# Shaping a minibinder against an Arthrobacter DUF1876 protein

The surface we want to cover is a face of beta strands and their neighbouring loops on a DUF1876 domain-containing protein from Arthrobacter. Leucine, valine and tyrosine side chains lie across the strands, with acidic residues, arginines, a histidine and prolines around them.

Here is the target: MPYRSKKLLEQWVSEFIATSDDSPSGIEVLRHDGGAGADTGLVVMRMTDLPSDVYLYPAGPGDPNWEVNFGPRERDLTMSAAKLRNLAKELTQAAALCEFLEAKSAHHTPGSGHMTAP

And here is our starting binder, 80 residues long: SLLASYPMRLGGRLYAYVKDGDEYYVMVYDLRTRRIEKRPMTREDAEQHFAHMRRASPGLIRVFDSEEEVVRYVREVARR

The two are predicted to dock like this:
């Protein structure tokens, strides 16, 4: 059973969206470590001006800290100033989501009694 | 032949989603132990990952002749 299941992460993402004035346009949670020993779902945030989505995942099993992964690029990235300003806004949103998930993880992990830590 | 996604580095592991005929799994490489394991996935879950990867960058889904080639690719990416 995953430590931070897809369902749990969907609940956390819903809370983030409900309490945020400037939430990202699209956040999706995927199962990616299916089968026995699954740890955590994968949080995917859509980006308008990057060629890839942004992926949020814990730094390690049971770790309350999260990391943001930008996938590899096939090409150079070239942007106008306007697109770059919008990207900065989206990066700020990604950081806020990451911080929110860290806060929820910190209160979820040790000795909760409802889910086992790794 | 197999389809495999680019191995994503997440939480100390690389994750490559694989479609081999009707079989779907994620190949997980642990950077600390250097071990690879296959974890089965449903078609629905795996196809969601392929859809996201395809939307972001279709060139990051590649065709391989064998699972051994996918393993070599994952180990290659791990060294970068």
């Amino acid at each position: 059973m995953p430590y931070r299941s897809k369902k749990l992460l969907e609940q956390w993402v819903s809370e983030f969206i409900a309490t945020s004035d400037d939430s990202p346009s699209g956040i999706e949670v995927l199962r990616h470590d299916g089968g026995a020993g699954a740890d955590t779902g994968l949080v995917v945030m859509r980006m308008t001006d990057l060629p890839s989505d942004v992926y949020l995942y814990p730094a390690g099993p049971g770790d309350p800290n999260w990391e943001v992964n930008f996938g590899p690029r096939e090409r150079d990235l070239t942007m106008s100033a306007a697109k770059l300003r919008n990207l900065a806004k989206e990066l700020t949103q990604a950081a806020a989501l990451c911080e929110f998930l860290e806060a929820k993880s910190a209160h979820h992990t040790p000795g909760s009694g409802h889910m086992t830590a790794p | 032949s197999l389809l495999a996604s680019y191995p994503m580095r997440l939480g100390g592991r690389l994750y490559a989603y694989v479609k081999d005929g009707d079989e779907y799994y994620v190949m997980v490489y642990d950077l600390r132990t250097r071990r690879i394991e296959k974890r089965p996935m449903t078609r629905e879950d795996a196809e969601q990952h392929f859809a996201h990867m395809r939307r972001a960058s279709p060139g990051l889904i590649r065709v391989f002749d064998s699972e051994e080639e996918v393993v070599r690719y994952v180990r290659e990416v791990a060294r970068r």

The binder lays its strands and first helix over this face, from the target's H32 and D33 on one side to its P72 and E74 on the other. All the structures and binding changes we discuss are a computer model's predictions, and none is an experimental observation. Substitutions are always in the binder, and each mutant is compared with the template, the best design so far.

## 1. V28F, H49Q, R55E, L60V

This mutant is predicted to bind much worse, and the model cannot place it reliably. In the template, binder H49 rests on target L30 and H32, binder R55 pairs with target D53, and binder L60 lies against target P72. Binder V28 has no lasting contact. A glutamate near D53 could be repelled, but we cannot single out one substitution.

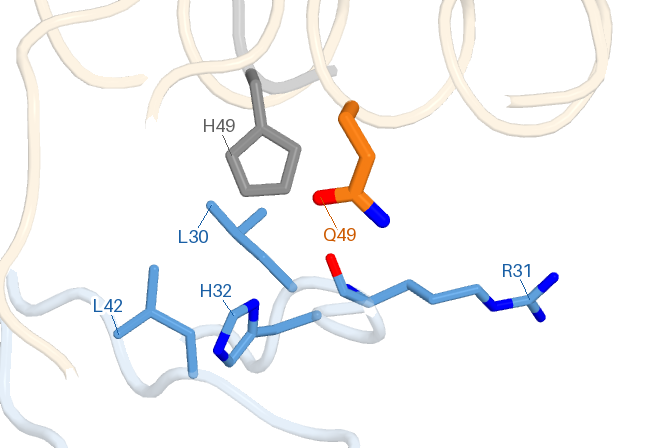
H49Q by target L30, R31, H32 and L42, with the old side chain gray, the new one orange and target residues blue. These views use one predicted model apiece and draw its polar contacts as dashes; only those that persist from model to model count as bonds in the text.

## 2. Y15L

Y15L is predicted to be tolerated, with no real gain, so the template stays. The strand tyrosine covers target H32 and D33 and hydrogen bonds to target Y57. Leucine keeps only H32. Binder R13 and R39 also lose their salt bridges to D33, while binder V28 picks up target G34. These polar links appear dispensable here.

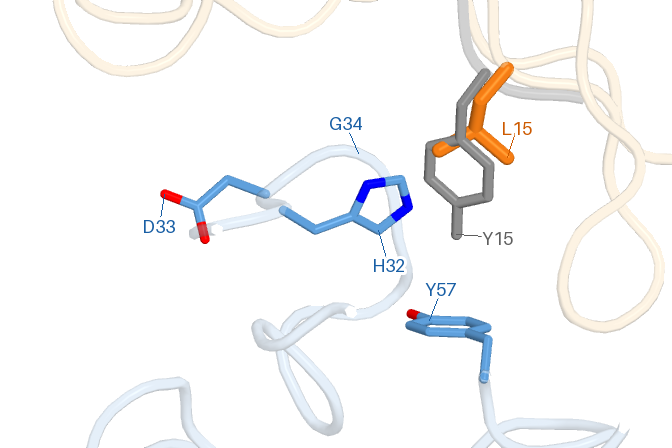
Y15L with target H32, D33, G34 and Y57.

## 3. R9L, L10R, D45H, P58R

Together these are predicted to impair binding severely, and no dependable pose emerges. In the template, binder R9 makes a backbone hydrogen bond to target N69, and binder L10 nestles among target L42, Y57 and N69. Binder D45 pairs with target R31, and binder P58 only grazes the target. Burying an arginine in the leucine's largely nonpolar site is one plausible cost.

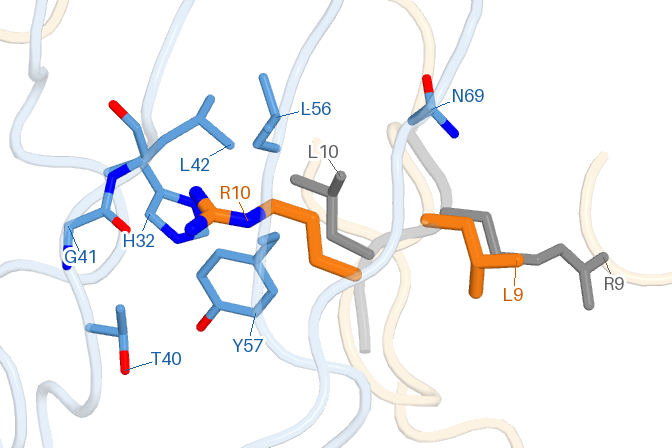
L10R and R9L laid onto the template's pose, near target L42, Y57 and N69.

## 4. S57G

S57G is predicted to improve binding. The loop serine hydrogen bonds to target E74, which glycine merely brushes. However, binder L60 now settles against E74 and binder M8 reaches target P72, although the R13 salt bridge and the binder's H52 contact with target L30 go. Perhaps glycine's flexibility lets the loop seat its neighbours better. This becomes our template.

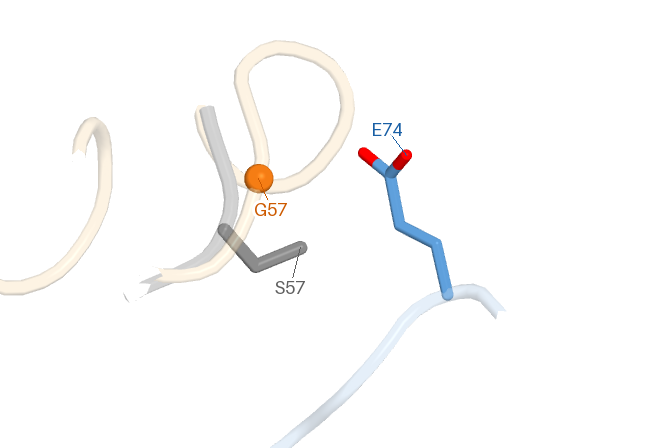
S57G beside target E74.

## 5. Y17F

Predicted binding is essentially unchanged, and we keep the template. The strand tyrosine at binder position 17 both leans on target H32 and hydrogen bonds to it. Phenylalanine retains only the packing, so the hydroxyl seems to add little.

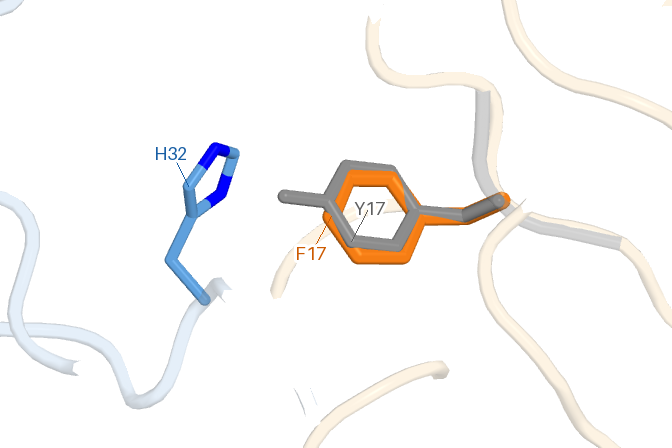
Y17F beside target H32.

## 6. L10K, V26G, P40M, Q48K

Predicted binding is far weaker, with no trustworthy pose to inspect. In the template, binder V26 touches target D33, binder Q48 touches target L30, and binder P40 skims target G34. Again a positive charge replaces L10 beside target L42 and Y57. That makes it a suspect, though a glycine at 26 could also destabilize a binder strand.

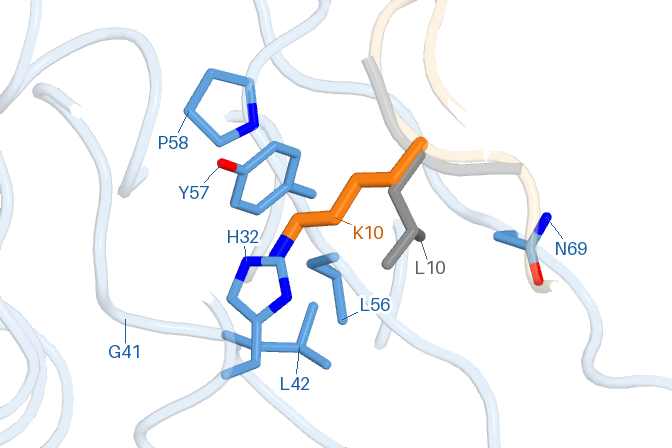
L10K laid onto the template's pose, near target L42, Y57 and N69.

## 7. Y6F, G11A, Q48M, G57N

This combination is predicted to bind worse. Binder F6 and M48 preserve the contacts with target P72 and L30, and binder A11 gains one with target Y57. But binder N57 hardly engages, binder M8 leaves P72, binder R39 stops packing against target D33, and binder L60 loses its backbone hydrogen bond to target E74. Giving up the loop glycine may contribute.

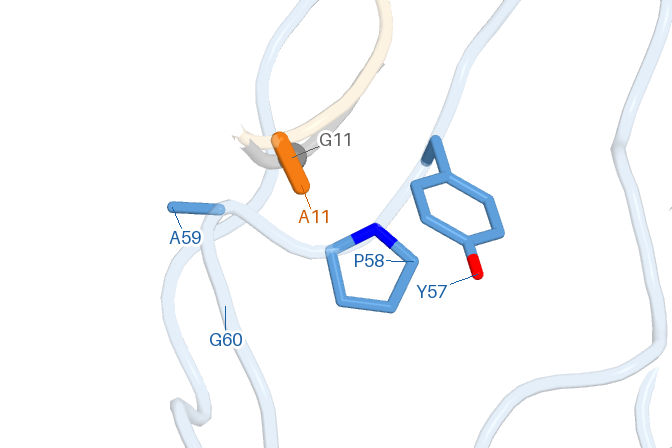
G11A with target Y57, P58, A59 and G60.

## 8. H49F, F50L, H52R, Y73W

These substitutions are predicted to be advantageous. On the binder's first helix, F49 gives up the histidine's hydrogen bond to the target R31 backbone, but extends its packing from target L30 and H32 to L42. Binder R52 turns hydrogen bonds with target E28 and D53 into salt bridges and lies along L30, despite the like charge of target R46 nearby.

Binder Y17 loses its bond to the H32 side chain, and binder positions 50 and 73 make no steady target contact. A nonpolar ring over leucines and a cation between acids both make chemical sense, but this mutant cannot divide the credit. All four enter the template.

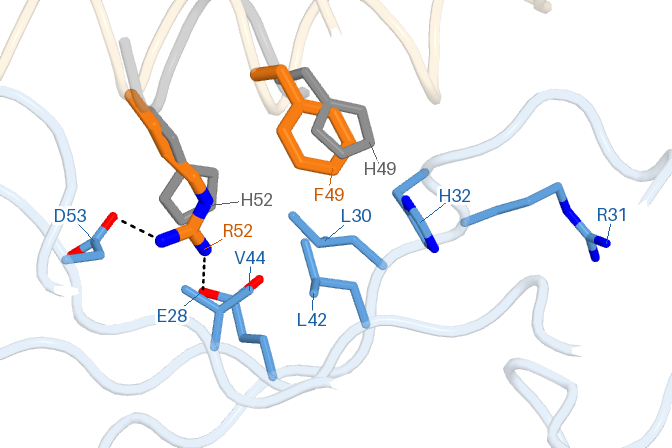
H52R and H49F with target E28, L30, H32, L42 and D53.

## 9. V26K

V26K is predicted to be damaging, so valine stays. The strand valine rests on target D33. Lysine instead bonds to the target H32 backbone and pairs with target D39, which also draws in binder R13 and Y15. Meanwhile binder Y15 and R39 lose contacts with D33, and binder Y17 loses its H32 hydrogen bond. The new pairings apparently do not repay this rearrangement.

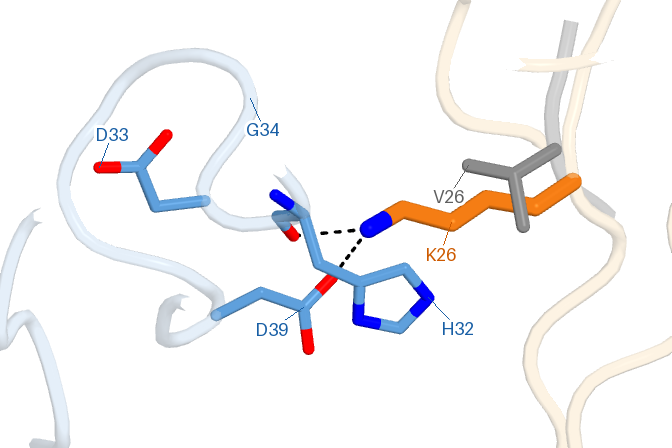
V26K with target H32, D33, G34 and D39.

## 10. Y6R, R39K, M41E, R55Q

Here predicted binding is much weaker. Binder R6 still meets target P72, and binder K39 keeps the salt bridge to target D33, though not the backbone bond. Binder E41 abandons target H32, and binder Q55 loses the pairing with target D53. The binder's F49 and Y17 also loosen their hold on H32, so several losses may add up.

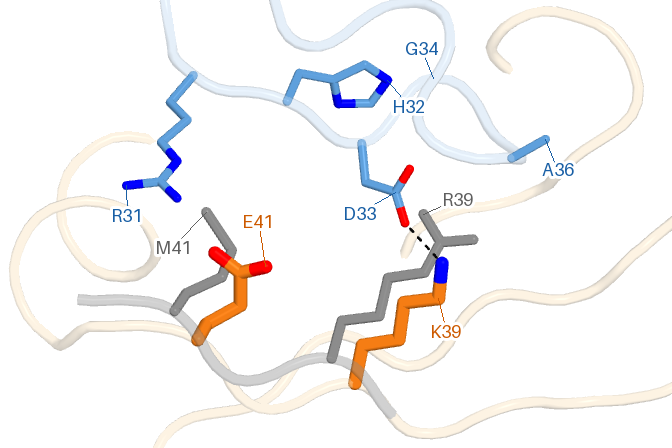
R39K and M41E near target H32, D33 and G34.

## 11. Y15N, R52Y, A56R, L60R

This mutant is predicted to bind far worse, and its pose shifts. Binder Y52 trades the salt bridges for packing and hydrogen bonds around target D53 and Y55, and binder R56 also bonds to Y55. Binder N15 nearly lets go of target H32 and D33, while binder R60 leaves target P72 and E74 altogether. Binder R9 loses its bond to target N69. The new central contacts seem a poor exchange for those at the edges.

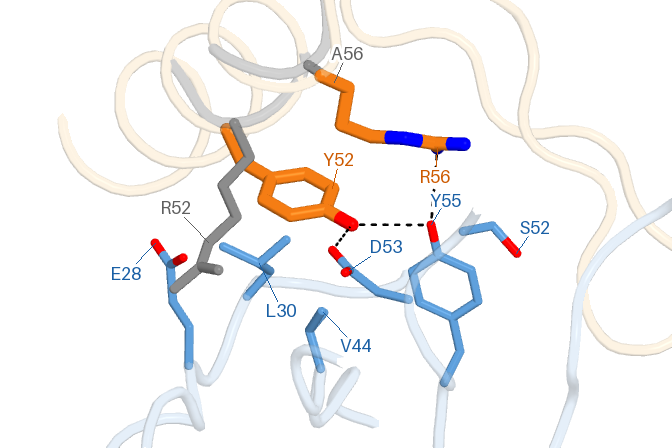
R52Y and A56R near target E28, D53 and Y55, with the old binder laid onto the new pose.

## 12. M8V, R52M, R55H, A56V

The set is predicted to impair binding greatly. Binder V8 holds on to target Y55 and P72, and binder M52 spreads over target L30, V44, D53 and Y55. Yet the helix's salt bridges to target E28 and D53 vanish, binder H55 and V56 make only glancing contact, and binder F49 slips off target H32 and L42. Nonpolar packing probably cannot replace the charges here.

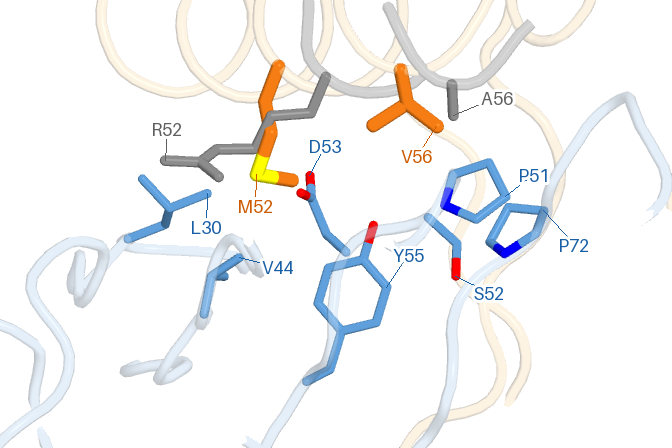
R52M and A56V near target L30, V44, S52, D53 and Y55.

## 13. Y17M, R39N, F49Y, M53I

These are predicted to be tolerated, leaving the template in place. Binder M17 and Y49 still touch target H32, although Y49 leaves target L30 and L42. Binder N39 keeps a hydrogen bond to the target D33 backbone without the salt bridge, and binder I53 stays on target P72. New packing, by binder M8 on target N69 and binder M41 on D33, may offset the losses.

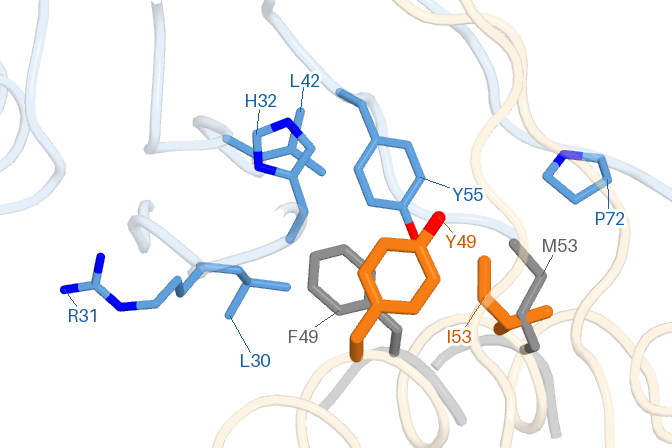
F49Y and M53I with target L30, H32, L42 and P72.

## 14. R52Y

On its own, R52Y is predicted to be highly damaging. Tyrosine hydrogen bonds to target E28 and lies against target L30, V44, R46 and D53, but it cannot form arginine's salt bridges. Binder F49 also comes off target H32, and binder Y15 off target D33. With just one substitution, we have good grounds to infer that this acidic site prefers a positive charge to a bulky ring.

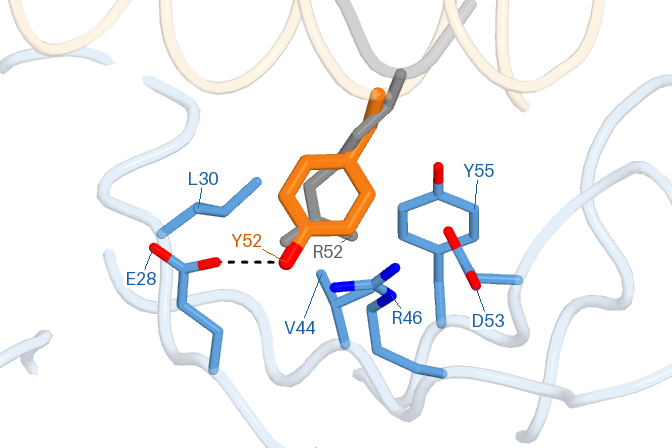
R52Y with target E28, L30, V44, R46 and D53.

## 15. M8I, Y17D, M41D, R52V

Predicted binding falls steeply. Binder I8 keeps the contacts with target Y55 and P72, but the aspartates at binder positions 17 and 41 largely desert target H32. Binder V52 touches target L30 and Y55 without pairing with the acids. Although binder R55 now reaches target E28, that apparently cannot make up for the combined losses.

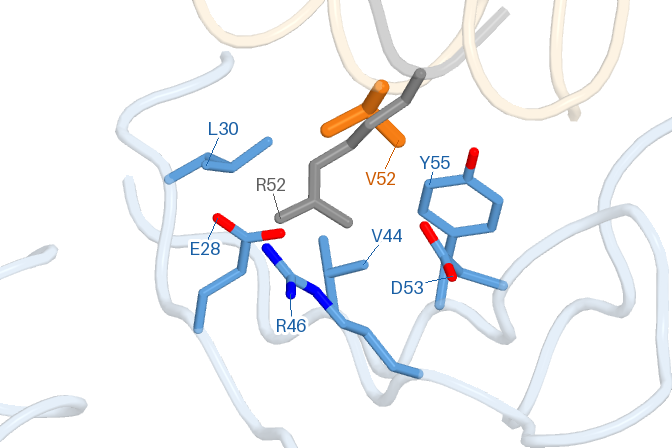
R52V with target E28, L30, D53 and Y55.

## 16. R35E, T42E, I61V, F64L

This mutant is predicted to bind better, and it becomes the template. None of these binder positions, three in strands and one in a loop, has a steady target contact before or after. The contacts therefore offer no explanation. A more negative binder surface or altered internal packing is possible, but speculative.

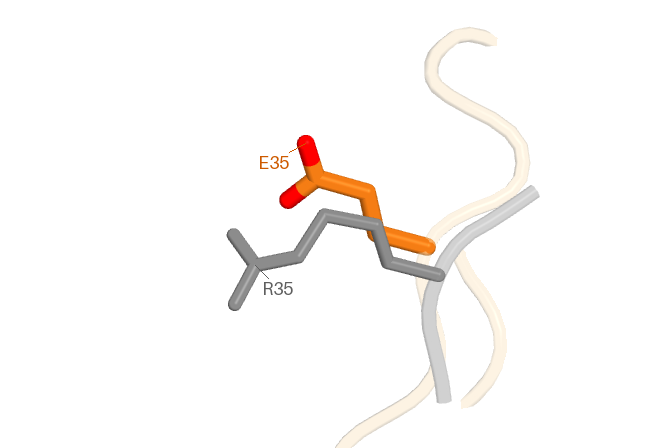
R35E, with no target residue close enough to be drawn.

## 17. Y6L, R9E, A56K, L60M

These changes are predicted to impair binding heavily, and the binder's placement becomes uncertain. In the template, binder Y6 and L60 both meet target P72, binder R9 bonds through its backbone to target N69, and small binder A56 sits against target S52. Disturbing so much of one flank may be too costly, but the cause is unresolved.

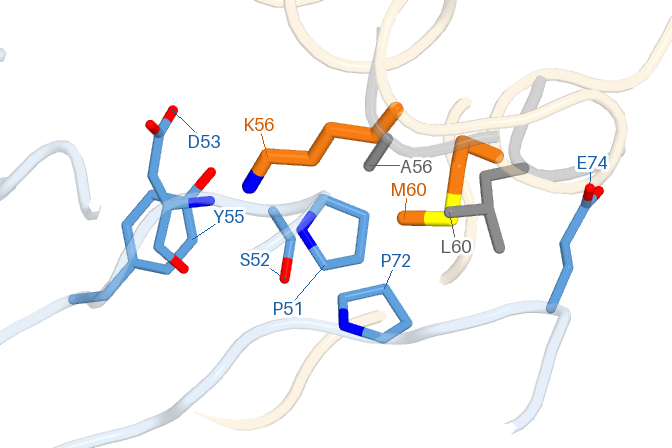
L60M and A56K laid onto the template's pose, near target S52, P72 and E74.

## 18. F49H

Restoring histidine is predicted to impair binding, so phenylalanine stays. Binder H49 regains the hydrogen bond to the target R31 backbone and keeps target L30 and H32, but loses target L42. Binder R52 also lifts off L30. This isolates one earlier change, and suggests that covering the leucines is worth more than that hydrogen bond.

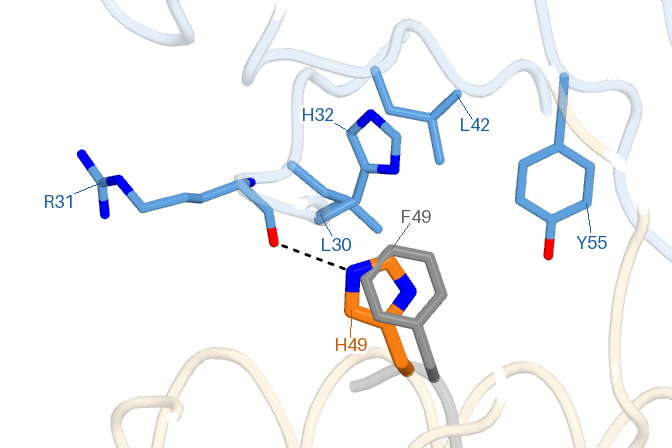
F49H with target L30, R31, H32 and L42.

## 19. M8V, R9E, G57A, L60K

Predicted binding is far weaker. Binder E9 keeps the backbone bond to target N69, and binder A57 touches target E74. But binder V8 loses target Y55, and binder K60 retains only target P72, giving up the packing and backbone bond at E74. Binder Y15 also loses its bond to target D33. Notice that placing a lysine near a glutamate does not guarantee a salt bridge.

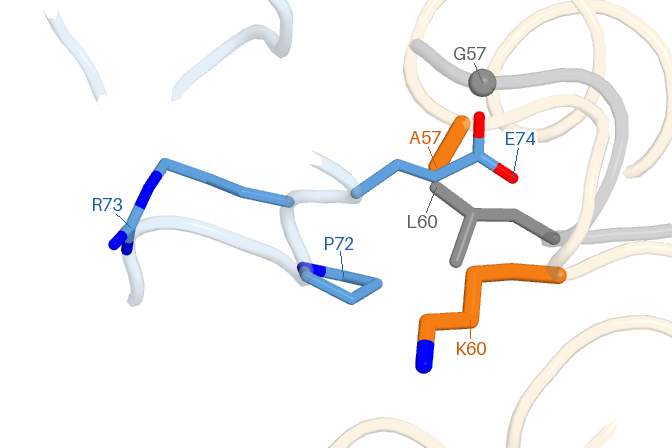
L60K and G57A with target P72, R73 and E74.

## What this target wants

The best design is mutant 16, which is predicted to bind far better than the start. It carries R35E, T42E, H49F, F50L, H52R, S57G, I61V, F64L and Y73W.

Its sequence is: SLLASYPMRLGGRLYAYVKDGDEYYVMVYDLRTREIEKRPMEREDAEQFLARMRRAGPGLVRVLDSEEEVVRWVREVARR

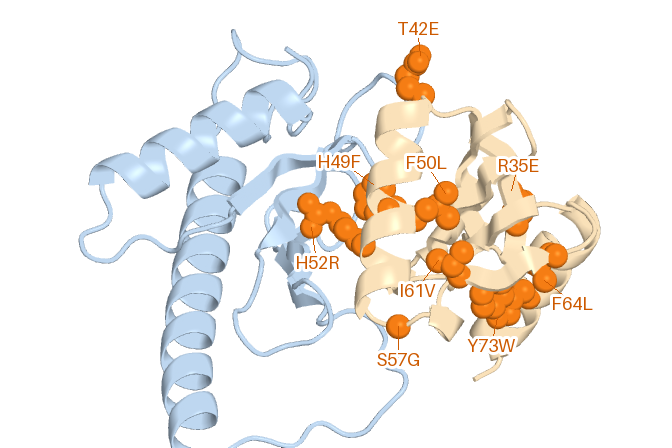
The final complex, with the target pale blue, the binder pale orange and side chains that differ from the start as orange spheres.

The predictions favor a helix that matches nonpolar and acidic patches side by side. That means phenylalanine at binder position 49, over target L30, H32 and L42, and arginine at binder position 52, between target E28 and D53. They also favor glycine at binder position 57. Single substitutions support each of these choices.

With less certainty, they favor keeping binder L10 against target L42 and Y57, binder R55 beside target D53, and binder L60 on target P72 and E74, along with the backbone bonds to target N69 and E74. Around target H32, binder positions 15 and 17 accept several bulky, uncharged side chains, and the salt bridges to target D33 appear negotiable.

The predictions argue against tyrosine at binder position 52, histidine at 49 and lysine at 26. Aliphatic residues at 52 and charges at binder positions 10, 17, 41 or 60 also look risky, though these were tried only alongside other substitutions.